The binder covers a mostly helical patch on the blue-light-activated protein of Dyella sp. AD56, together with neighbouring strand and loop residues. The surface mixes polar side chains with hydrophobic ones. The binder is a nanobody, with binding loops CDR1, CDR2 and CDR3, and both chains are numbered sequentially, not by an antibody scheme.

Target sequence: MNTPGDVVGGSPGQRLTALVVYDDEEVMTAFCDMLEYLGFATFAVNGAEAALNVLSSDQRFDLILTDVRMPGAMGGAALPAAVRQLRPEMMMVVVTGHDSGSLAHLPPDTAKLSKPFMIADLETQIAKLRASSG

Starting binder: QVQLQESGGGLVQSGGSLRLSCAASRNSSSLNTMGWYRQAPGNQRELVASIYGGRLPIYVDSVKGRFTISRDIAENTVYLQMNSLNPEDTAVYYCKGSRVSRGRIYDYWGKGTQVTVSS

Co-folded model of the target and the binder:
């Protein structure tokens, strides 16, 4: 029996896993809560280096949710580009504030969400990503 | 558990080159990432270069084009080729390895090797 938040029917009991990249605890809590409501298991890391470390392992992830306002200690928008190189099929949702300065160089097939957004907005973007990878 | 041993540091003239090596003591290693950090006197330790998944190098801007990180997975060793050195590269260089296991990140640090660049 599928639970709410499963994005592909026909795989009962199998949960998708989301990597949440945050720079503060309030963002982490909000993102994890939304994704868990949508049926994802979540794994949260603090910052881009920790994210890349985890993505270089065998740990499976179906989705990454990250905020682009994090400073580019790794050369600007290095995290989205590196994610695409390490995990070419991983769904990627980037959260932006009112400052859109880094949006112009995101990889193709990156879903974008502007703060503030509702859970339904996140669900819609995830559904679009799954349809385009199908 | 994992011990990292740096080598290859030393004194070199400005414009010169050095190659650092860092070997891990265990081949049970599942180190997902290896990299290099440096610390000059009075400064905080900073990233120089890391290589993720054995194939994705990331460099800080100040070393791009001059430094090359590479990894021999079979020998569990990471290298840093440092070309066109200048006195501002003078620092203790530390090897870092990271392993991900059961949802945790485990970091391991070497003891450091001194690099001194004279003008």
């Amino acid at each position: 029996m599928n639970t709410p938040g499963d994005v592909v029917g026909g795989s009962p009991g199998q949960r998708l896993t989301a990597l949440v990249v945050y720079d503060d605890e309030e963002v982490m809590t909000a993102f994890c809560d939304m994704l868990e409501y949508l049926g994802f298991a979540t794994f949260a890391v603090n910052g881009a280096e920790a994210a890349l470390n985890v993505l270089s392992s065998d740990q499976r992830f179906d989705l990454i949710l990250t905020d682009v306002r994090m400073p580019g200690a790794m050369g600007g928008a290095a995290l989205p580009a590196a994610v695409r190189q390490l995990r070419p099929e991983m769904m990627m949702v980037v959260v932006t504030g009112h400052d859109s300065g880094s949006l112009a160089h995101l990889p193709p097939d990156t879903a974008k969400l502007s703060k503030p957004f509702m859970i339904a907005d996140l669900e819609t973007q995830i559904a679009k990503l799954r349809a385009s990878s199908g | 558990q994992v011990q990292l041993q740096e080598s290859g540091g030393g004194l070199v003239q400005s414009g010169g080159s050095l190659r650092l090596s860092c070997a891990a003591s265990r081949n049970s290693s599942s180190l997902n990432t290896m990299g290099w950090y440096r610390q000059a006197p009075g400064n905080q330790r900073e990233l120089v270069a890391s290589i993720y998944g054995g194939r994705l190098p990331i460099y800080v801007d100040s070393v791009k084009g001059r430094f090359t990180i590479s990894r021999d997975i079979a020998e569990n060793t990471v290298y840093l080729q440092m070309n066109s050195l200048n006195p501002e590269d003078t620092a203790v260089y530390y090897c870092k390895g990271s392993r991900v296991s059961r949802g945790r990140i485990y970091d391991y640090w070497g003891k450091g090797t001194q690099v001194t660049v004279s003008s």

Every structure and outcome here is computed, not measured. Each trial mutates the best design so far, called the template, and is compared with it.

## Trial 1: position 56

Is methionine in place of the binder's Leu56 worth having?

Prediction: Probably not; binding is expected to fall sharply. Leu56, in CDR2, rests against the target's Ala82 and Leu86, whereas the mutant has no reliable docked position. Methionine is also hydrophobic, but longer and more flexible, so this spot may depend on leucine's shape.

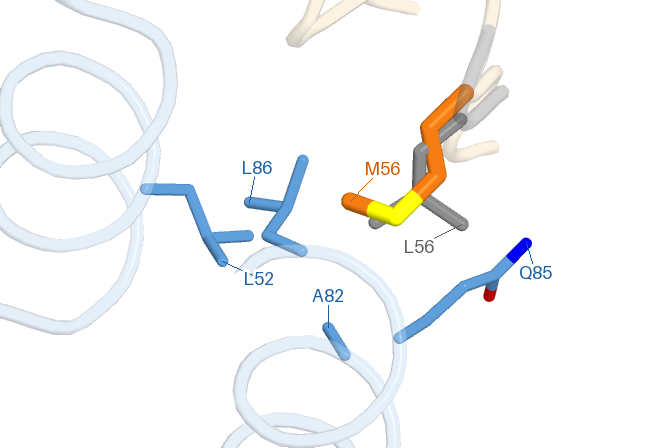
Methionine (new, orange) in place of Leu56 (old, gray), with target Leu52, Ala82, Gln85 and Leu86 in blue. These views use one predicted model apiece and draw its polar contacts as dashes; the discussion ignores those that don't recur across predictions.

## Trial 2: position 103

With serine in place of Gly103, does the binder hold the target more or less avidly?

Prediction: More avidly, it seems. Gly103, in CDR3, only grazes the target's Phe43 and Gln59, while serine settles against Phe43. Elsewhere, the binder's Gly53 backbone gains a hydrogen bond to target Ser56 as Thr33 loses its own, and the binder's Arg55 comes to rest on target Leu86. Replacing a flexible glycine may steady the loop. Ser103 joins the template.

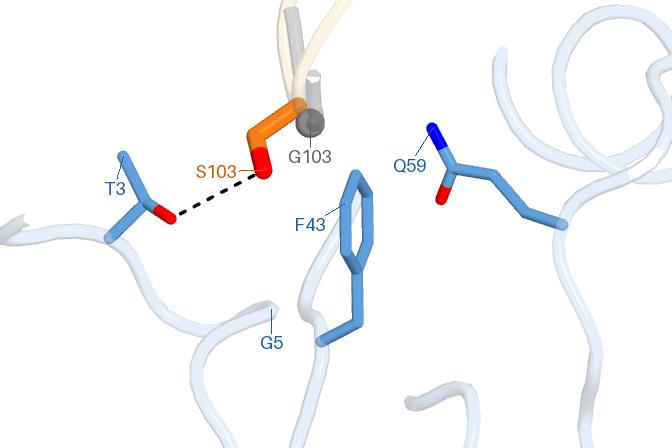
Serine in place of Gly103, near target Phe43 and Gln59.

## Trial 3: positions 52, 53 and 105

What happens to target engagement with aspartate in place of both Tyr52 and Gly53, and alanine in place of Ile105?

Prediction: Probably weaker engagement. In the template's CDR2, Tyr52 lies against the target's Leu52 and Asn53, and the Gly53 backbone bonds to its Ser56. Neither aspartate keeps a stable contact. In CDR3, Ile105 covers target Ala50, Asn53 and Val54, but the mutant docks differently, with Ala105 against target Phe43 and bonded backbone to backbone with Ala44. Added charge and lost hydrophobic bulk could both contribute.

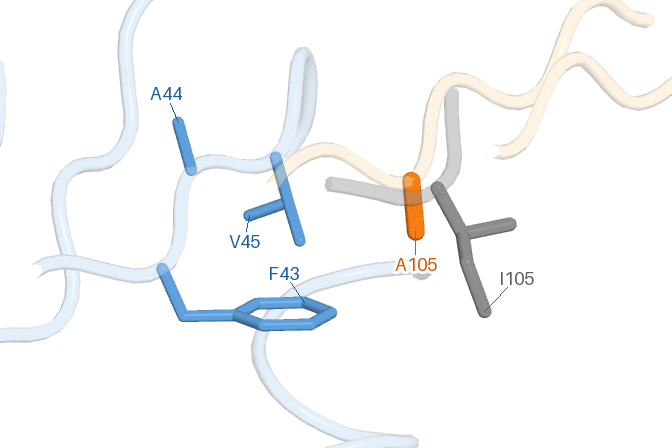
Alanine in place of Ile105, with the old binder laid onto the new pose, near target Phe43, Ala44 and Val45.

## Trial 4: position 33

How does isoleucine in place of Thr33 affect binding strength?

Prediction: Binding strength drops steeply. Thr33, in CDR1, hydrogen-bonds to the target's Asn53, and with isoleucine no convincing complex emerges. Isoleucine keeps threonine's branching but is larger and has no hydroxyl, which suggests that a small polar group matters here.

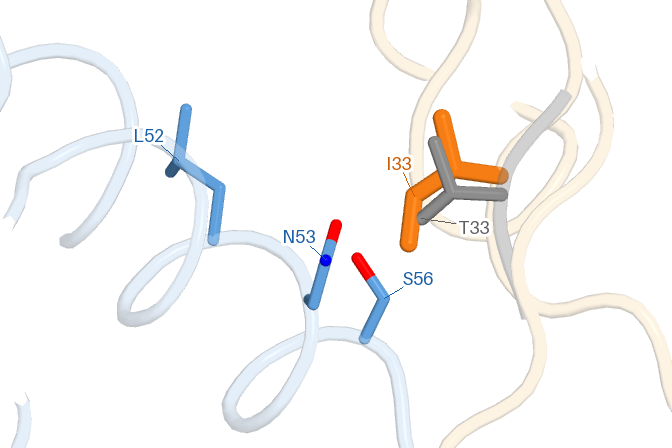
Isoleucine in place of Thr33, beside target Leu52, Asn53 and Ser56.

## Trial 5: positions 33, 55 and 56

Is binding better or worse with valine in place of Thr33, proline in place of Arg55 and isoleucine in place of Leu56?

Prediction: Much worse. The mutant cannot be placed with confidence. In the template, Thr33 bonds to the target's Asn53, Arg55 bonds to the backbone of its Gln85 and Leu86, and Leu56 nestles against its Ala82, Gln85 and Leu86. Valine and proline lack hydrogen-bonding side chains, and isoleucine moves leucine's branch point, but their effects cannot be separated.

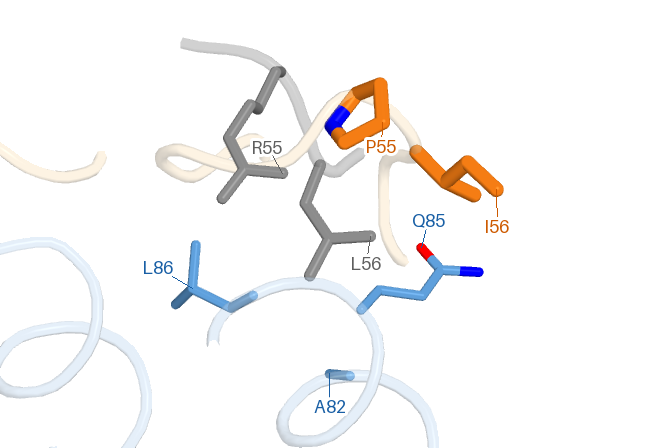
Isoleucine in place of Leu56 and proline in place of Arg55, near target Ala82, Gln85 and Leu86.

## Trial 6: position 98

What is the verdict on asparagine in place of Ser98?

Prediction: Unfavourable, with weaker binding expected. Ser98, in CDR3, hardly reaches the target's Asn53, while asparagine sits against it. The binder's Tyr52 also gains contact with target Leu86, but Arg55 stops leaning on Leu86 and Ile105 slips off Asn53. The larger side chain may gain its contact at its neighbours' expense.

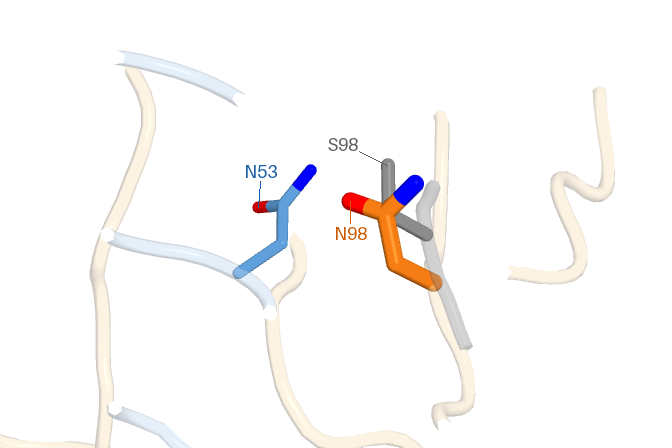
Asparagine in place of Ser98, beside target Asn53.

## Trial 7: positions 33, 52 and 53

Are asparagine in place of Thr33, glutamine in place of Tyr52 and threonine in place of Gly53 worth adopting?

Prediction: Probably not; a large loss of binding is expected. In the template, these positions bond to the target's Asn53, cover its Leu52 and Asn53, and bond to its Ser56, respectively. The mutant has no dependable pose. Losing the aromatic ring or crowding the smaller positions might be responsible.

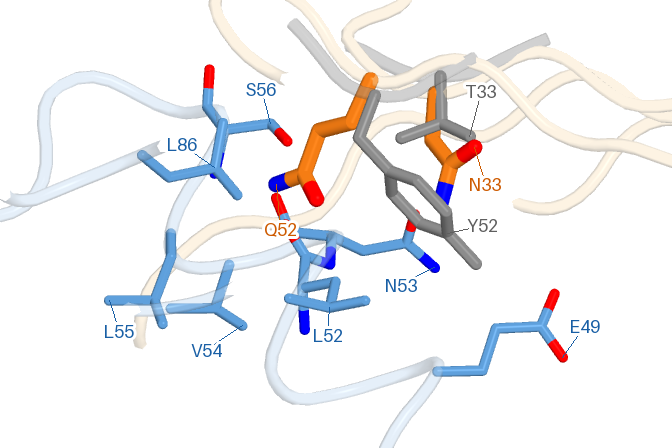
Glutamine in place of Tyr52 and asparagine in place of Thr33, laid onto the earlier design's pose, near target Leu52, Asn53 and Ser56.

## Trial 8: position 103

With threonine in place of Ser103, does the binder hold on more or less avidly?

Prediction: Apparently neither; binding looks unchanged. Threonine only brushes the target's Phe43, where serine rests against it, and the binder's Ser98 gains a hydrogen bond to target Asn53. The extra methyl group seems tolerated, but the template keeps serine.

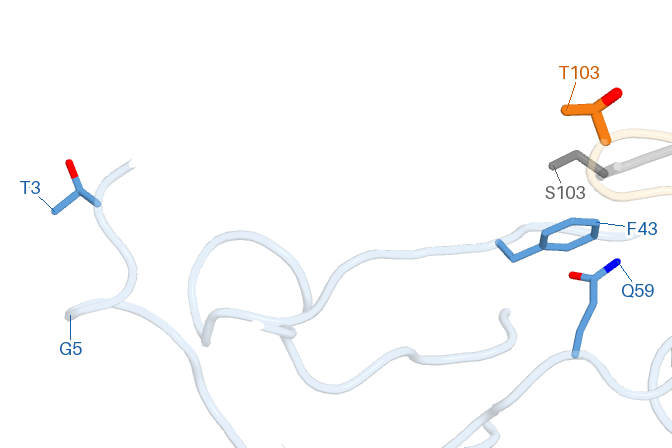
Threonine in place of Ser103, near target Phe43 and Gln59.

## Trial 9: position 32

What does phenylalanine in place of Asn32 do to target engagement?

Prediction: Probably weaker engagement. Both side chains lie against the target's Ser56 and Ser57, but only asparagine hydrogen-bonds to the Ser56 backbone. The binder also loses the packing of Arg55 on target Leu86 and of Val100 on target Asn53. A bulky nonpolar ring in CDR1 seems a poor match for these serines.

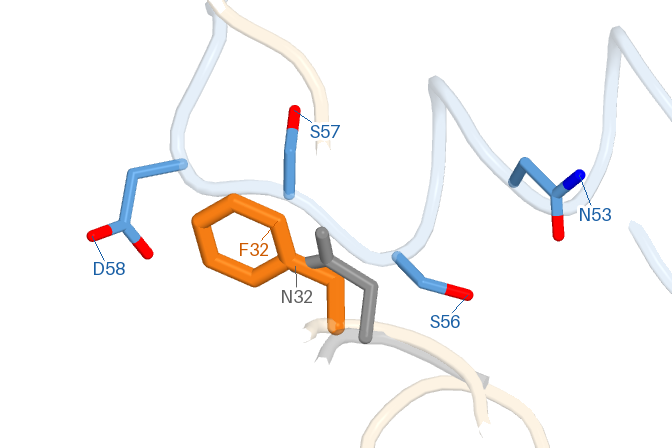
Phenylalanine in place of Asn32, beside target Ser56 and Ser57.

## Trial 10: position 98

What is the impact of tyrosine in place of Ser98 on binding strength?

Prediction: Binding strength decreases greatly. Serine makes only glancing contact with the target's Asn53, yet tyrosine leaves the docking uncertain. A lightly engaged residue need not have much room around it, and the ring is probably too large.

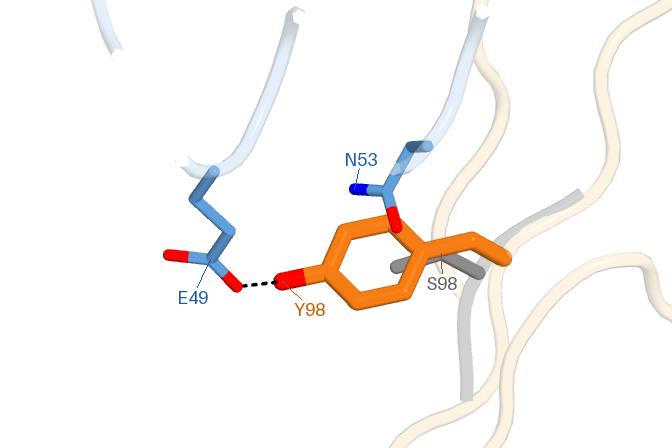
Tyrosine in place of Ser98, near target Glu49 and Asn53.

## Trial 11: position 103

Does arginine in place of Ser103 leave binding better or worse than the template's?

Prediction: Neither; binding looks about equal. Arginine merely skims the target's Phe43, and serine stays in the template. Since threonine and arginine both match serine with less contact, the gain over glycine may owe more to loop behaviour than to Phe43.

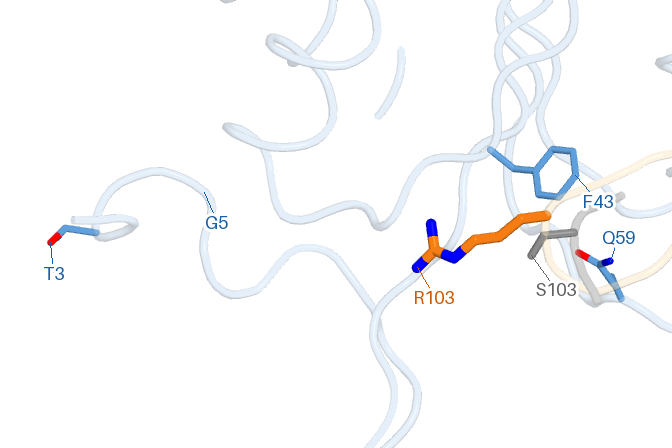
Arginine in place of Ser103, near target Phe43 and Gln59.

## Trial 12: position 100

What is the verdict on leucine in place of Val100?

Prediction: Very unfavourable, with far weaker binding expected. Val100, in CDR3, fits against the target's Asn53, Val54 and Ser57, while the leucine mutant finds no credible pose. Leucine reaches further and branches later, so a snug fit is the likely constraint.

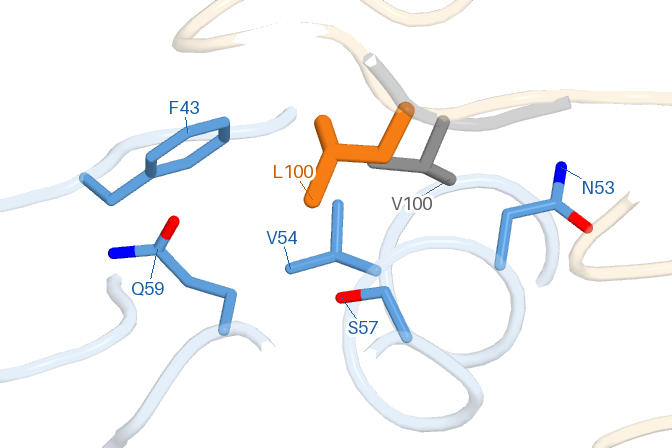
Leucine in place of Val100, beside target Asn53, Val54 and Ser57.

## Trial 13: position 58

Is leucine in place of Ile58 worth having?

Prediction: Not for binding; no change is expected. Either side chain, in CDR2, lies against the target's Met74. That flexible methionine can presumably accommodate both hydrophobic shapes. The template retains isoleucine.

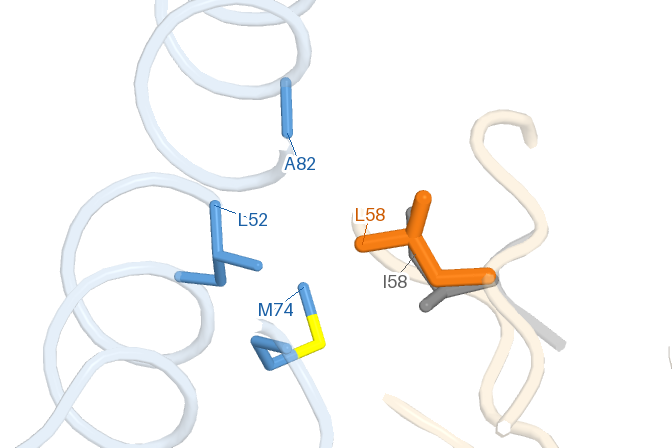
Leucine in place of Ile58, beside target Met74.

## Trial 14: positions 52, 98 and 105

With phenylalanine in place of Tyr52, asparagine in place of Ser98 and glutamine in place of Ile105, is binding more or less avid?

Prediction: More avid, it seems. Phe52 keeps tyrosine's contacts with the target's Leu52 and Asn53 and extends to its Glu49 and Met74. Asn98 touches and hydrogen-bonds to target Asn53, which serine scarcely reaches. Gln105 covers target Ala50 and Val54 as isoleucine does, adding hydrogen bonds to the Ala50 backbone and Asn53.

Asparagine alone is predicted to weaken binding in trial 6, so its effect may depend on its neighbours. This trial cannot divide the credit, and all three mutations enter the template.

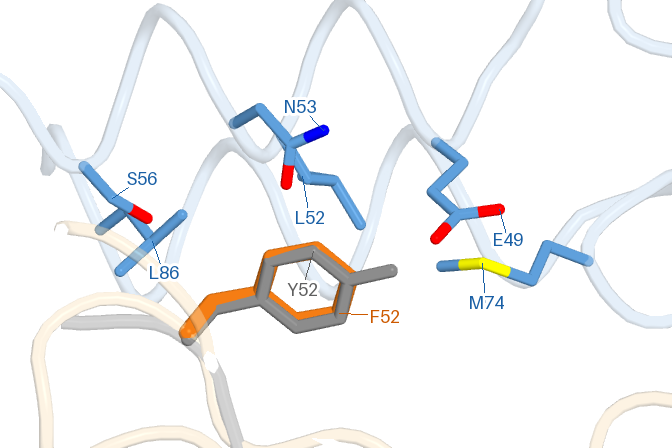
Phenylalanine in place of Tyr52, near target Glu49, Leu52, Asn53 and Met74.

## Trial 15: position 52

What happens to engagement with tyrosine in place of Phe52?

Prediction: Probably weaker engagement. Tyrosine keeps contact with the target's Leu52 and picks up Leu86, but gives up Glu49, Asn53 and Met74. This single reversal shows that phenylalanine matters in this template, perhaps because the ring seats better without a hydroxyl.

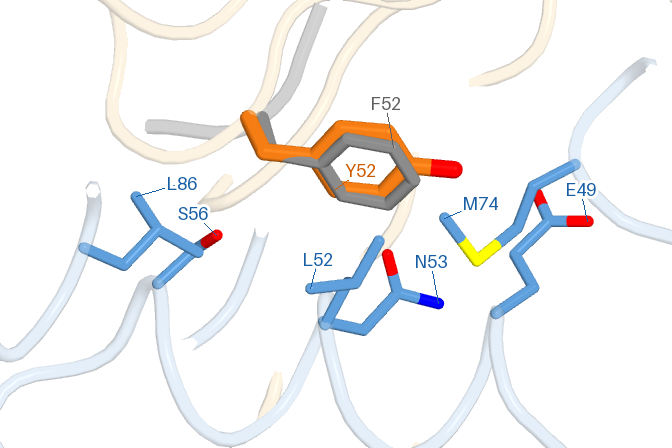
Tyrosine in place of Phe52, near target Glu49, Leu52, Asn53, Met74 and Leu86.

## Trial 16: position 53

How does alanine in place of Gly53 affect binding strength?

Prediction: Binding strength increases. Alanine preserves the backbone hydrogen bond to the target's Ser56 and also nestles against that residue. Its methyl group plausibly fills a small gap and restrains CDR2. Ala53 is carried forward.

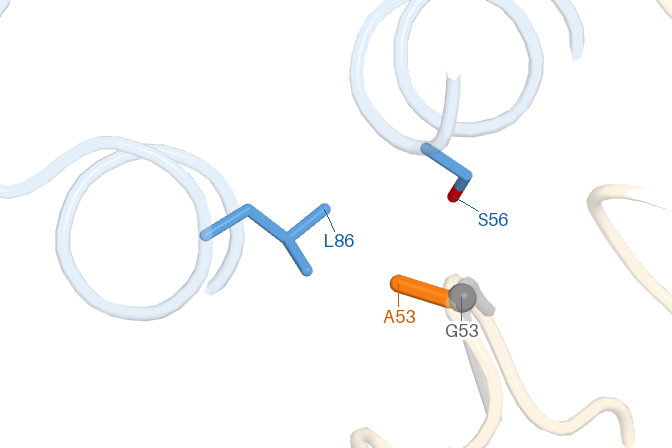
Alanine in place of Gly53, near target Ser56 and Leu86.

## Trial 17: position 52

Does histidine in place of Phe52 leave binding better or worse?

Prediction: Far worse. Phenylalanine spans the target's Glu49, Leu52, Asn53 and Met74, whereas histidine yields no trustworthy complex. Its smaller, polar ring probably suits the leucine and methionine poorly, so aromaticity alone seems insufficient.

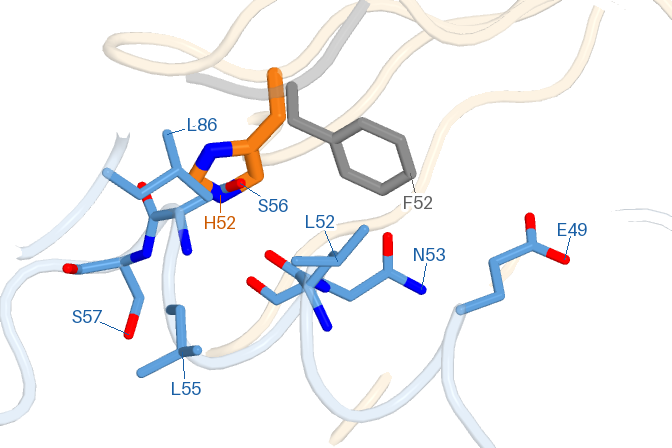
Histidine in place of Phe52, laid onto the earlier design's pose, near target Glu49, Leu52 and Asn53.

## Trial 18: positions 52, 98 and 105

What is the verdict on tyrosine in place of Phe52, serine in place of Asn98 and isoleucine in place of Gln105?

Prediction: Unfavourable, with weaker binding expected. Tyr52 loses touch with the target's Glu49 and Met74, and Ser98 barely reaches its Asn53. Ile105 still covers target Ala50 and Val54 but cannot make glutamine's hydrogen bonds. The trio from trial 14 thus appears useful with Ala53 present too, and stays.

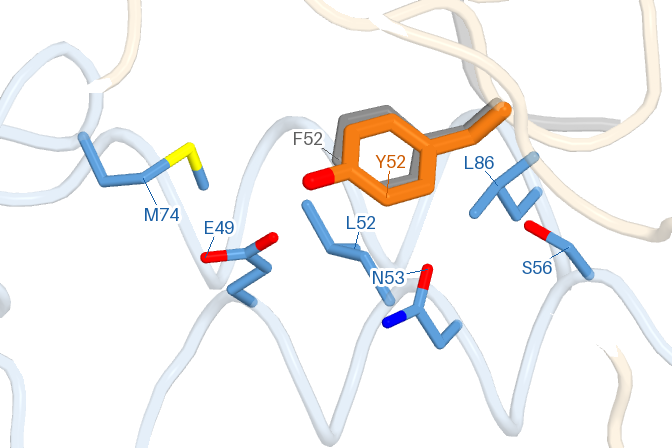
Tyrosine in place of Phe52, near target Glu49, Leu52, Asn53 and Met74.

## The resulting design

The best design overall comes from trial 16 and carries Phe52, Ala53, Asn98, Ser103 and Gln105. It is predicted to bind far better than the starting binder, with a confidently modelled interface.

Final binder: QVQLQESGGGLVQSGGSLRLSCAASRNSSSLNTMGWYRQAPGNQRELVASIFAGRLPIYVDSVKGRFTISRDIAENTVYLQMNSLNPEDTAVYYCKGNRVSRSRQYDYWGKGTQVTVSS

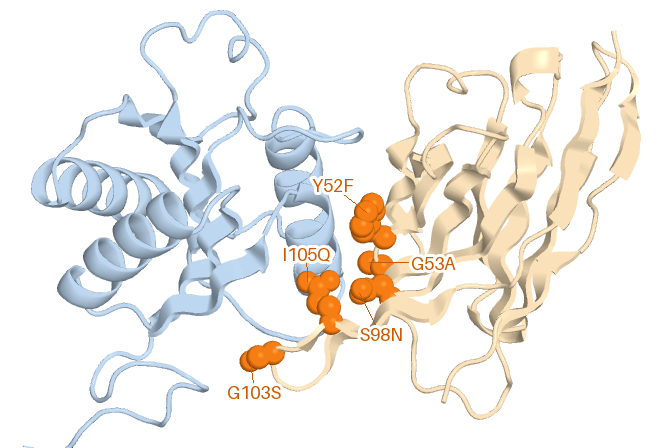
The whole final complex, with the target pale blue, the binder pale orange and side chains that differ from the start as orange spheres.

## What does this target want from a binder?

The predictions favour a close fit around the target's Asn53. The binder's Thr33 and Gln105 hydrogen-bond to it, while Phe52, Asn98 and Val100 surround it. Position 52 does best with a nonpolar aromatic ring that also reaches target Leu52 and Met74. Asn98 and Gln105 are supported only in combination with Phe52.

Near the target's Ser56 and Ser57, the predictions favour polar Asn32, small Ala53 and compact Val100. The target's Ala82, Gln85 and Leu86 suit the binder's Leu56, with Arg55 bonding to the Leu86 backbone. Target Glu49 takes a hydrogen bond from framework Tyr37 and a salt bridge from Lys96, although no trial tests either. There is more freedom at binder position 58, where isoleucine or leucine serves, and at 103, where serine, threonine and arginine fare alike.

The predictions argue against large rings at binder positions 32 and 98, isoleucine at 33, and tyrosine or especially histidine at 52. Even conservative-looking mutations, methionine at 56 and leucine at 100, carry large predicted losses, so shape appears to matter there as much as hydrophobicity.